# Substitutions in a nanobody modelled against a Nocardia recombinase domain

The target is a resolvase/invertase-type recombinase catalytic domain-containing protein from Nocardia jinanensis. The site combines a helix rich in alanine and leucine with neighbouring loops bearing hydrophobic and arginine side chains.

Target sequence: MPYPYARRPSAQLRPTAIGFVRTEISGPHAPRHAEQIQRHARESGYRYLYTLRPPDDEPNPLTYVRALATALGAEVIIAFDLGQVDDRPALICDLGYRLETVCPHTVWAPSVPALVSGGAKV

Starting binder, a 120-residue nanobody: QVQLVESGGGLVQPGGSLRLSCAASGFSLSDGYNSWVRQAPGEGFEWVSSIDPGGNIFDGDSAKGRFTTSRDDAKNTLYLQMSNLQPEDTGVYYCATVYEEEPPFYRLSWGQGTQVTVSS

The predicted pose of the binder on its target:
Amino acid sequence: MPYPYARRPSAQLRPTAIGFVRTEISGPHAPRHAEQIQRHARESGYRYLYTLRPPDDEPNPLTYVRALATALGAEVIIAFDLGQVDDRPALICDLGYRLETVCPHTVWAPSVPALVSGGAKV
Amino acid sequence: QVQLVESGGGLVQPGGSLRLSCAASGFSLSDGYNSWVRQAPGEGFEWVSSIDPGGNIFDGDSAKGRFTTSRDDAKNTLYLQMSNLQPEDTGVYYCATVYEEEPPFYRLSWGQGTQVTVSS
């Protein structure tokens, strides 16, 4: 151990992931989409917390999801498909989050360092 | 109705300490995933720390070694003990909780925040 206080490298053993479902897009399939998101996250080895649904009257659902990701210390956001992010994955990735979809399975790496999510330094 | 009220912020010199409190009503904090989040002037939100229903604590990089999160279930109150504060810690500190609203979905609630200012 290189330090008097036995600090391991700060890299996360498992990144924290949240799921997200918009009811106006998923319709009656919202519970099934949530279950598929949870399964995907666990099979990927993430520390899965919750799948969240913006309120039906939320005017800015993607902004709400970003606030949730921050409040939960999440690094990964999982949606059923790209329609859940208005077919604009950059809205998630340009803020430093990894975005994954379930069907079809896609992976979108963060476009910038995650400076404003759980990895930011004081 | 879920309510979160933060308190304990103020002006402090560099190296100083503050204890923030978040009093919850309308639900039990022990049933939720509770977090401290902060926002520096002109910046986005930064996750500080969380405590889960089982009492396990998860710290962001800014909290490690300096901040301690705790929960008093009897008082339904979340605490953030901050030490060795620096000007970079200046911001509005929010208490947030994620709780089950309708299975399998969860909902976020958060308070109005309390201002922490670290200035010489």

All structures are predicted, and each outcome comes from comparing computed interfaces, with nothing measured. Numbering runs sequentially along each chain rather than following an antibody scheme. All substitutions are in the binder, whose recognition loops are CDR1, CDR2 and CDR3.

Initially, binder Y33 and V98 rest against target Y50 and L72, while binder F58 meets target R47. The binder's framework touches the helix, and CDR3 extends to target L52 and R53. Each variant is compared with the baseline, the best design so far.

1. After S to D at position 35, F to W at position 58 and R to I at position 107, the binder is predicted to show a large loss in affinity. No reliable complex emerges. In the baseline, binder S35 hydrogen-bonds to the backbone of target A71, where a carboxylate may be poorly accommodated, although the other substitutions could contribute.

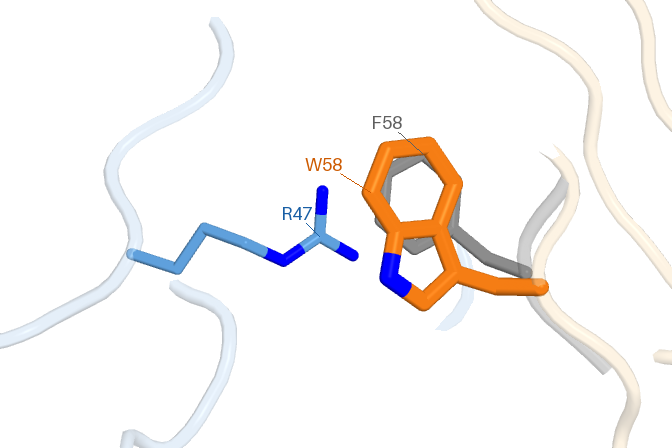
F to W at position 58 on the earlier pose beside target R47, with the old side chain gray, the new one orange and the target blue. Dashes in these pictures mark polar contacts in a single prediction; the text counts only contacts that most of the models share.

2. For the variant with S to Y at position 50, F to L at position 105 and Y to P at position 106, we expect weaker binding than the baseline's. Binder Y50 gains a hydrogen bond to target R47, but binder L105 keeps only target R53, giving up V21, A30 and A34. The binder also moves, and these mixed changes leave the cause unclear.

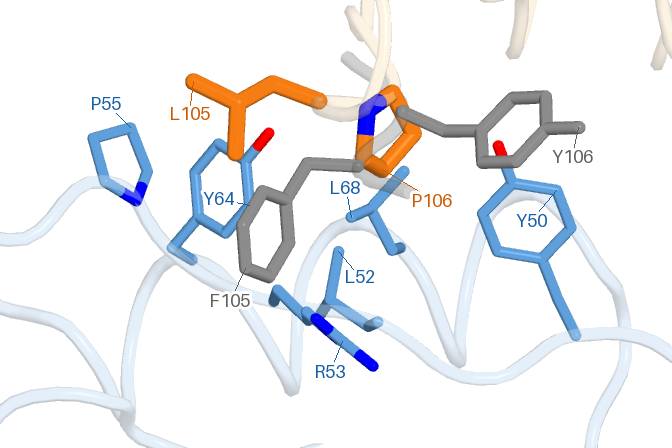
F to L at position 105 and Y to P at position 106, near target Y50, L52, R53 and Y64.

3. For predicted binding, Y to L at position 33 with F to Y at position 105 is strongly detrimental. The binder cannot be placed with confidence. Leucine may fit target L49, Y50 and L72 less well than the original ring, or the added hydroxyl may disturb packing against target V21 and A34.

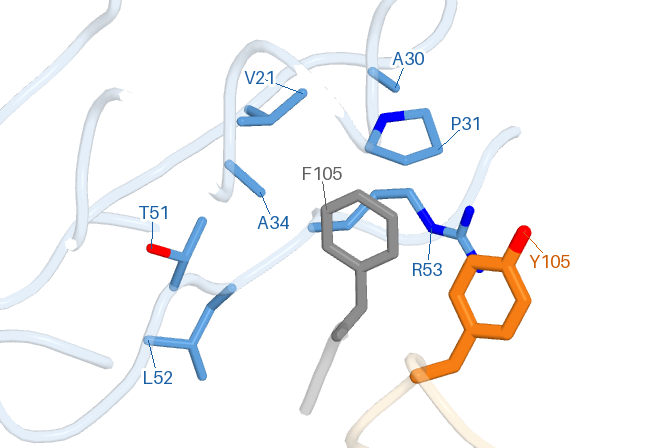
F to Y at position 105, near target V21, A30, A34 and R53.

4. After F to Y at position 58 and Y to L at position 106, the binder shows a predicted gain in affinity and becomes the baseline. Binder Y58 still lies against target R47. In a shifted pose, binder L106 keeps target Y50, leaves L52 and hydrogen-bonds through its backbone to Y64. A smaller aliphatic side chain may help CDR3 settle, though neither substitution is tested alone.

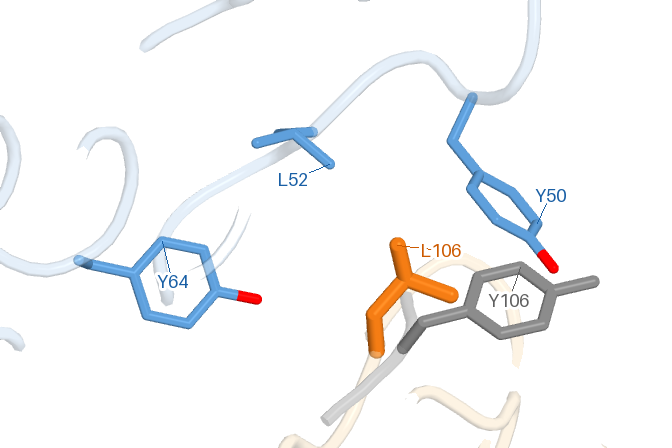
Y to L at position 106, near target Y50, L52 and Y64.

5. With Y to F at position 33, Y to V at position 58 and L to R at position 108, we expect much weaker binding. No dependable pose is found. Binder position 33 loses the hydroxyl that probably bonds to target R47, and position 108 puts a charge where leucine covered nonpolar target A67 and L68. Either could be costly.

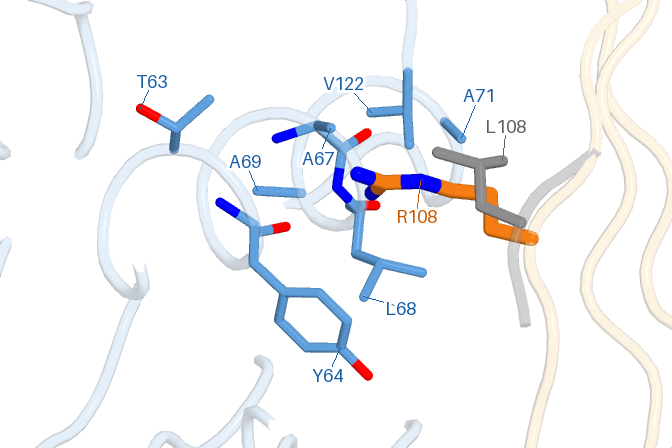
L to R at position 108, near target Y64, A67, L68 and A71.

6. In modelled binding, combining Y to I at position 33, N to D at position 56 and Y to W at position 58 is beneficial, and all are carried forward. Binder I33 trades a hydrogen bond to target R47 for packing against target Y50. In CDR2, D56 forms a salt bridge with that arginine, while W58 spreads across target T16, R47 and L49 and hydrogen-bonds to the L72 backbone. CDR2 appears to take over the polar role, leaving isoleucine a hydrophobic patch. Tryptophan also occurs in variant 1, suggesting that its effect depends on the accompanying residues.

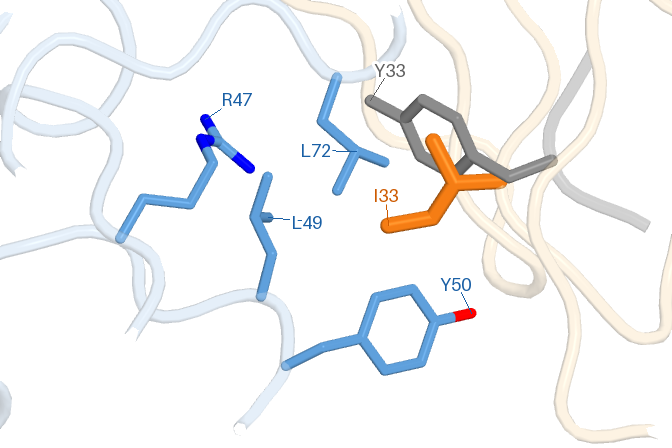
Y to I at position 33, near target R47, L49, Y50 and L72.

7. After G to R at position 32 and L to F at position 106, the binder is predicted to lose affinity. Binder R32, like the glycine, only grazes target Y50. Binder F106 exchanges contacts with target Y64 and L68 for a backbone pairing with T51, and binder W58 leaves target T16 and L49. The larger ring may force a less favorable orientation.

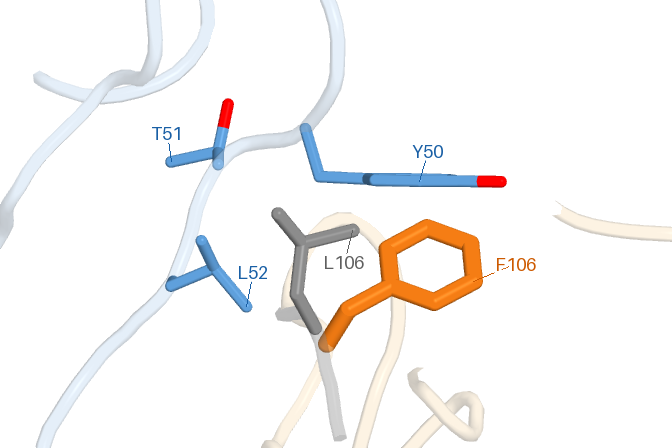
L to F at position 106, near target Y50, T51 and L52.

8. For D to Y at position 59, V to D at position 98 and L to I at position 108, expected binding is far weaker than the baseline's. The modelled placement is uncertain. Binder V98 normally nestles among target Y50, L68 and L72, so burying an aspartate there is a plausible cause.

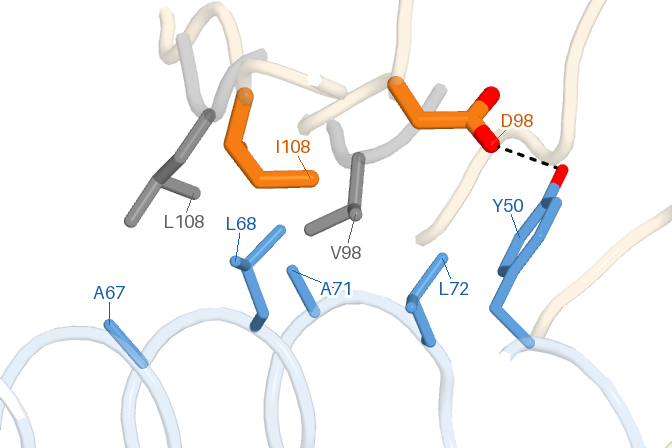
L to I at position 108 and V to D at position 98, near target Y50, A67, L68 and L72.

9. As far as computed binding goes, I to F at position 33, D to G at position 52 and L to R at position 106 are together highly detrimental. Binder F33 keeps the same partners, but binder R106 loses target L68 and the bond to Y64. As the pose changes, the backbone of binder V98 also releases target Y50. Arginine probably suits this hydrophobic surface poorly.

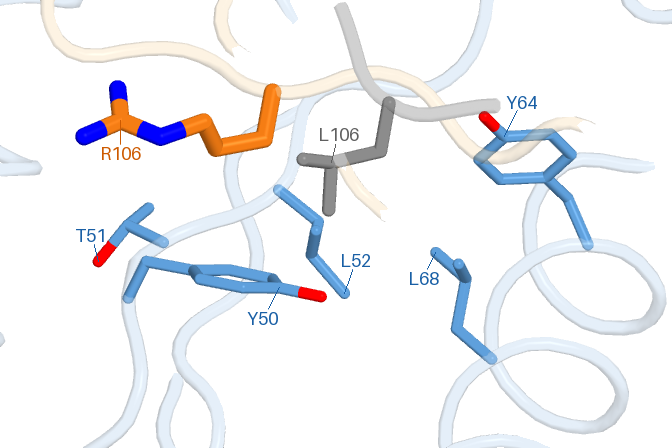
L to R at position 106, near target Y50, Y64 and L68.

10. After I to N at position 57, V to G at position 98 and L to F at position 106, predicted affinity falls. Binder G98 retains its backbone hydrogen bond but has no side chain to pack among target Y50, L68 and L72. Binder F106 again pairs with target T51 instead of Y64, supporting the idea that this ring displaces CDR3.

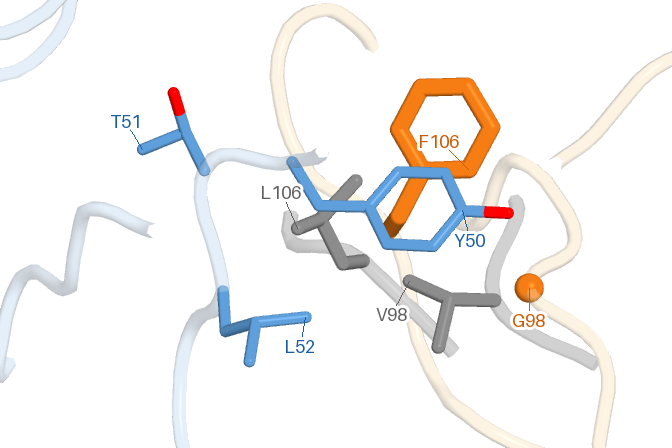
L to F at position 106 and V to G at position 98, near target Y50, T51 and L52.

11. For S to T at position 28, F to D at position 105 and L to V at position 106, we expect stronger binding, and this variant becomes the baseline. Binder T28 and D105 make no persistent contact. Binder V106 keeps target Y50 and the bond to Y64, and touches L52 in place of L68. Binder framework residues F45 and E46 gain contacts with K121 and L115, respectively, in the target's C-terminal tail. Compact valine may fit better, but its share is not isolated.

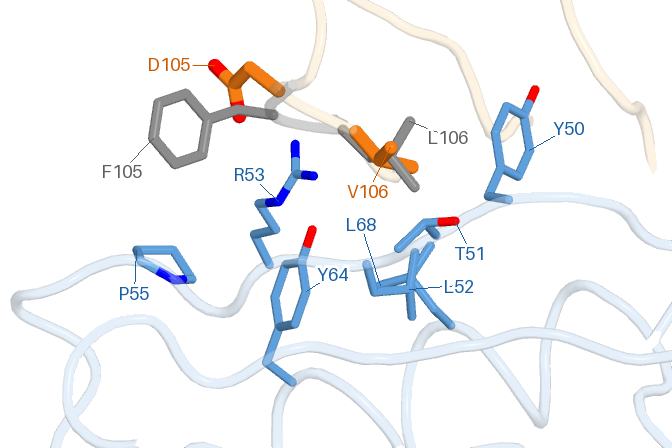
L to V at position 106 and F to D at position 105, near target Y50, L52, P55 and Y64.

12. For predicted binding, the combination of I to Y at position 33, W to Y at position 58 and V to Y at position 106 is detrimental. Binder Y106 preserves valine's contacts, and binder Y33 swaps target Y50 for a hydrogen bond to R47. Binder Y58 holds only target R47, losing T16, L49 and the bond to L72. This narrower coverage, in an altered pose, may explain the decline.

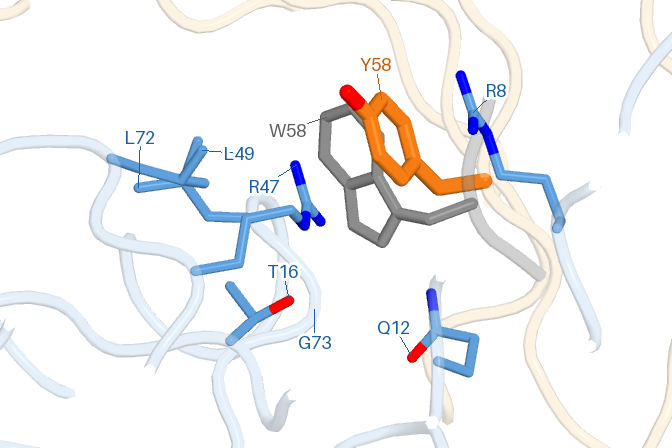
W to Y at position 58, near target T16, R47, L49 and L72.

13. After S to N at position 35, D to A at position 59 and A to V at position 96, the binder gains predicted affinity, giving a new baseline. Binder N35 replaces a hydrogen bond to target A71 with packing, and V96 closes on the same residue, which alanine only brushed. The pose adjusts, and binder A59 pairs backbone to backbone with target A120. Both a snugger fit around the helix and the pairing with the tail may contribute.

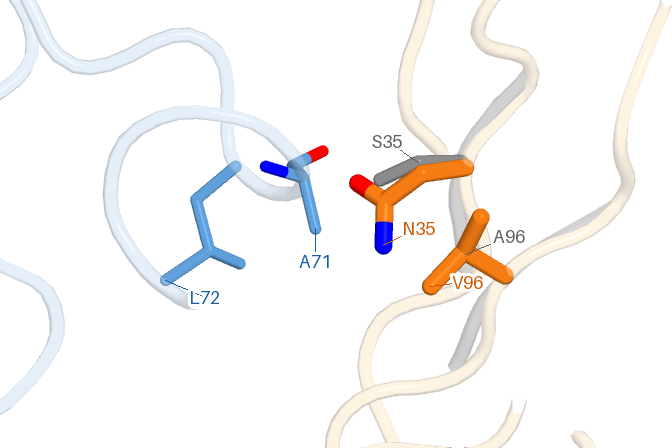
S to N at position 35 and A to V at position 96, near target A71 and L72.

14. With S to N at position 50, D to G at position 56 and V to L at position 96, binding is expected to be much weaker. No trustworthy complex results. Glycine removes the salt bridge that binder D56 now makes with target K121, and leucine may be too long for the space beside target A71.

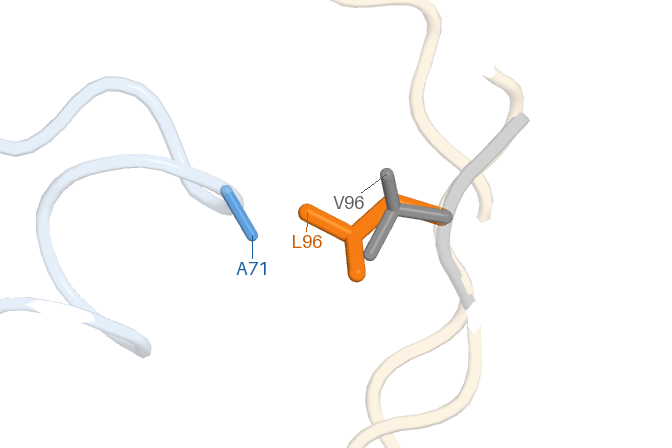
V to L at position 96, near target A71.

15. In computed binding, W to V at position 58, A to M at position 59 and P to Y at position 104 are together strongly detrimental. The binder's position is unresolved. In the baseline, binder W58 spans target R14, R47, A120 and K121, a surface valine is unlikely to cover. The other substitutions may disturb contacts with target A120 and R53.

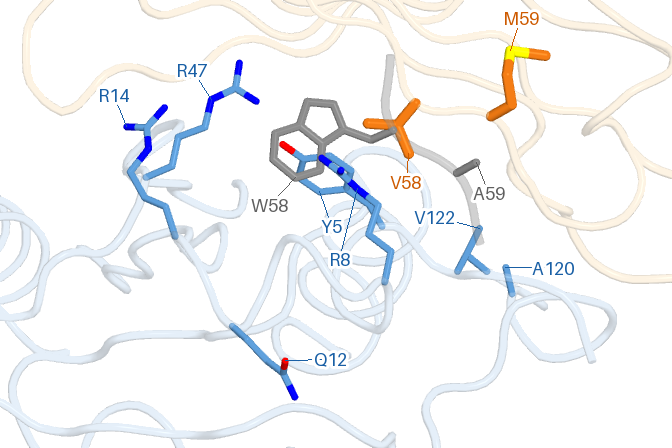
W to V at position 58 and A to M at position 59, near target R14, R47 and A120.

16. After S to A at position 50, Y to I at position 99 and L to F at position 108, predicted affinity drops sharply. There is no reliable pose to inspect. Binder S50 and Y99 make only glancing contacts in the baseline, whereas L108 sits against target A67 and L68, so a ring crowding the helix is one possible explanation.

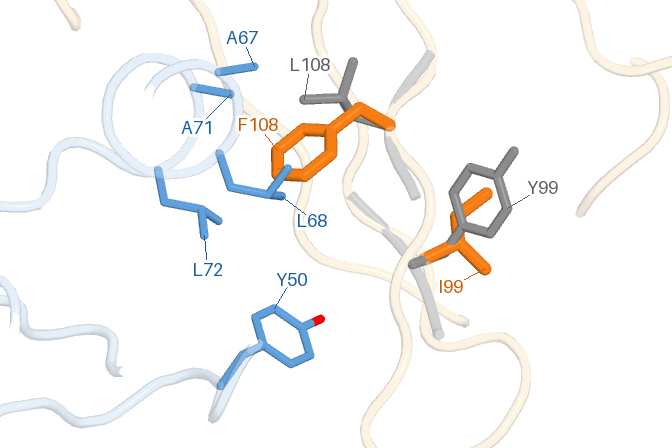
L to F at position 108 and Y to I at position 99, near target Y50, A67 and L68.

17. For D to N at position 56 with W to F at position 58, we expect far weaker binding. The prediction settles on no convincing arrangement. Both original residues engage target K121, so removing the charge while shrinking the ring may loosen the hold of CDR2 on the tail.

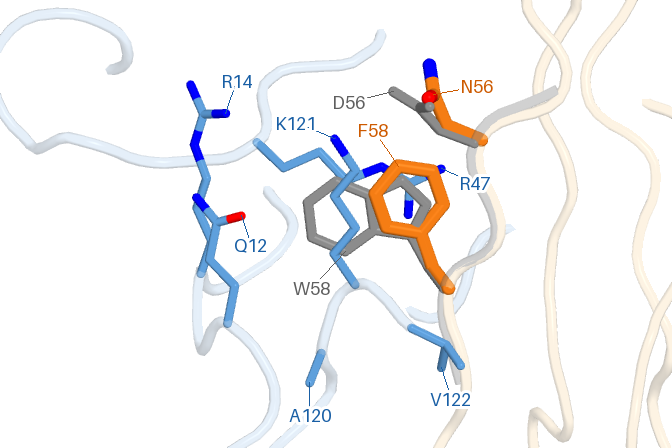
W to F at position 58 and D to N at position 56, near target R14, R47, A120 and K121.

18. As far as modelled binding goes, T to S at position 28, W to F at position 58 and V to A at position 96 are together detrimental. Binder F58 keeps target R47, A120 and K121 but loses R14, and binder A96 scarcely reaches target A71. Position 28 has no lasting contact either way, so reduced packing is the likely cause. The milder loss than in variant 17 is consistent with a useful role for binder D56.

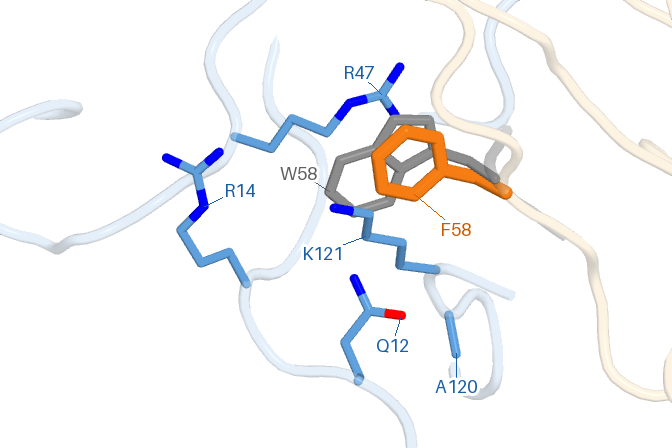
W to F at position 58, near target R14, R47, A120 and K121.

The best design overall is variant 13, which accumulates the changes from variants 4, 6 and 11 along with its own. Its interface is confidently modelled, and its predicted binding is far better than the starting design's.

Final sequence: QVQLVESGGGLVQPGGSLRLSCAASGFTLSDGINNWVRQAPGEGFEWVSSIDPGGDIWAGDSAKGRFTTSRDDAKNTLYLQMSNLQPEDTGVYYCVTVYEEEPPDVRLSWGQGTQVTVSS

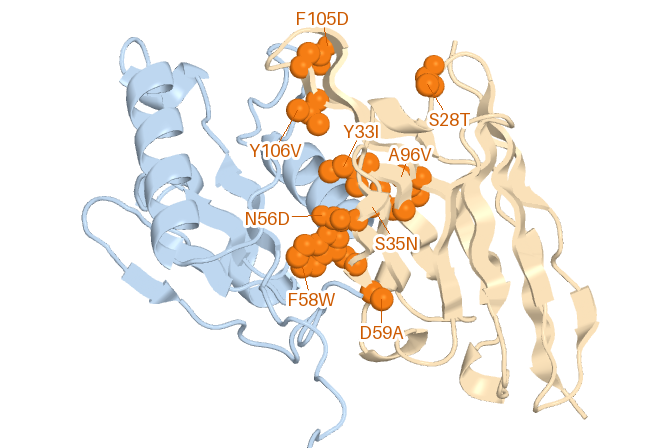
The final complex, with the target pale blue, the binder pale orange and the side chains that differ from the start as orange spheres.

Against this target, the predictions favor compact aliphatic side chains over the hydrophobic surface formed by target L49, Y50, L52, A67, L68 and L72. Binder I33, V98, V106 and L108 cover it, with the backbone at position 106 bonded to target Y64. Around target A71, they favor the modest bulk of binder N35, V37 and V96.

In CDR2, they favor a broad tryptophan at position 58 against target R14, R47 and the tail, and an aspartate at position 56 opposite target K121. The backbones of binder I57 and A59 pair with target V122 and A120, while binder W47 bridges the helix and the tail.

The predictions disfavor variants that put a charge at binder position 35, 98, 106 or 108, replace the aliphatic residue at 33, 106 or 108 with a ring, or shrink the side chain at 56, 58, 96 or 98. Because every variant combines substitutions, these preferences remain inferences from the overall pattern.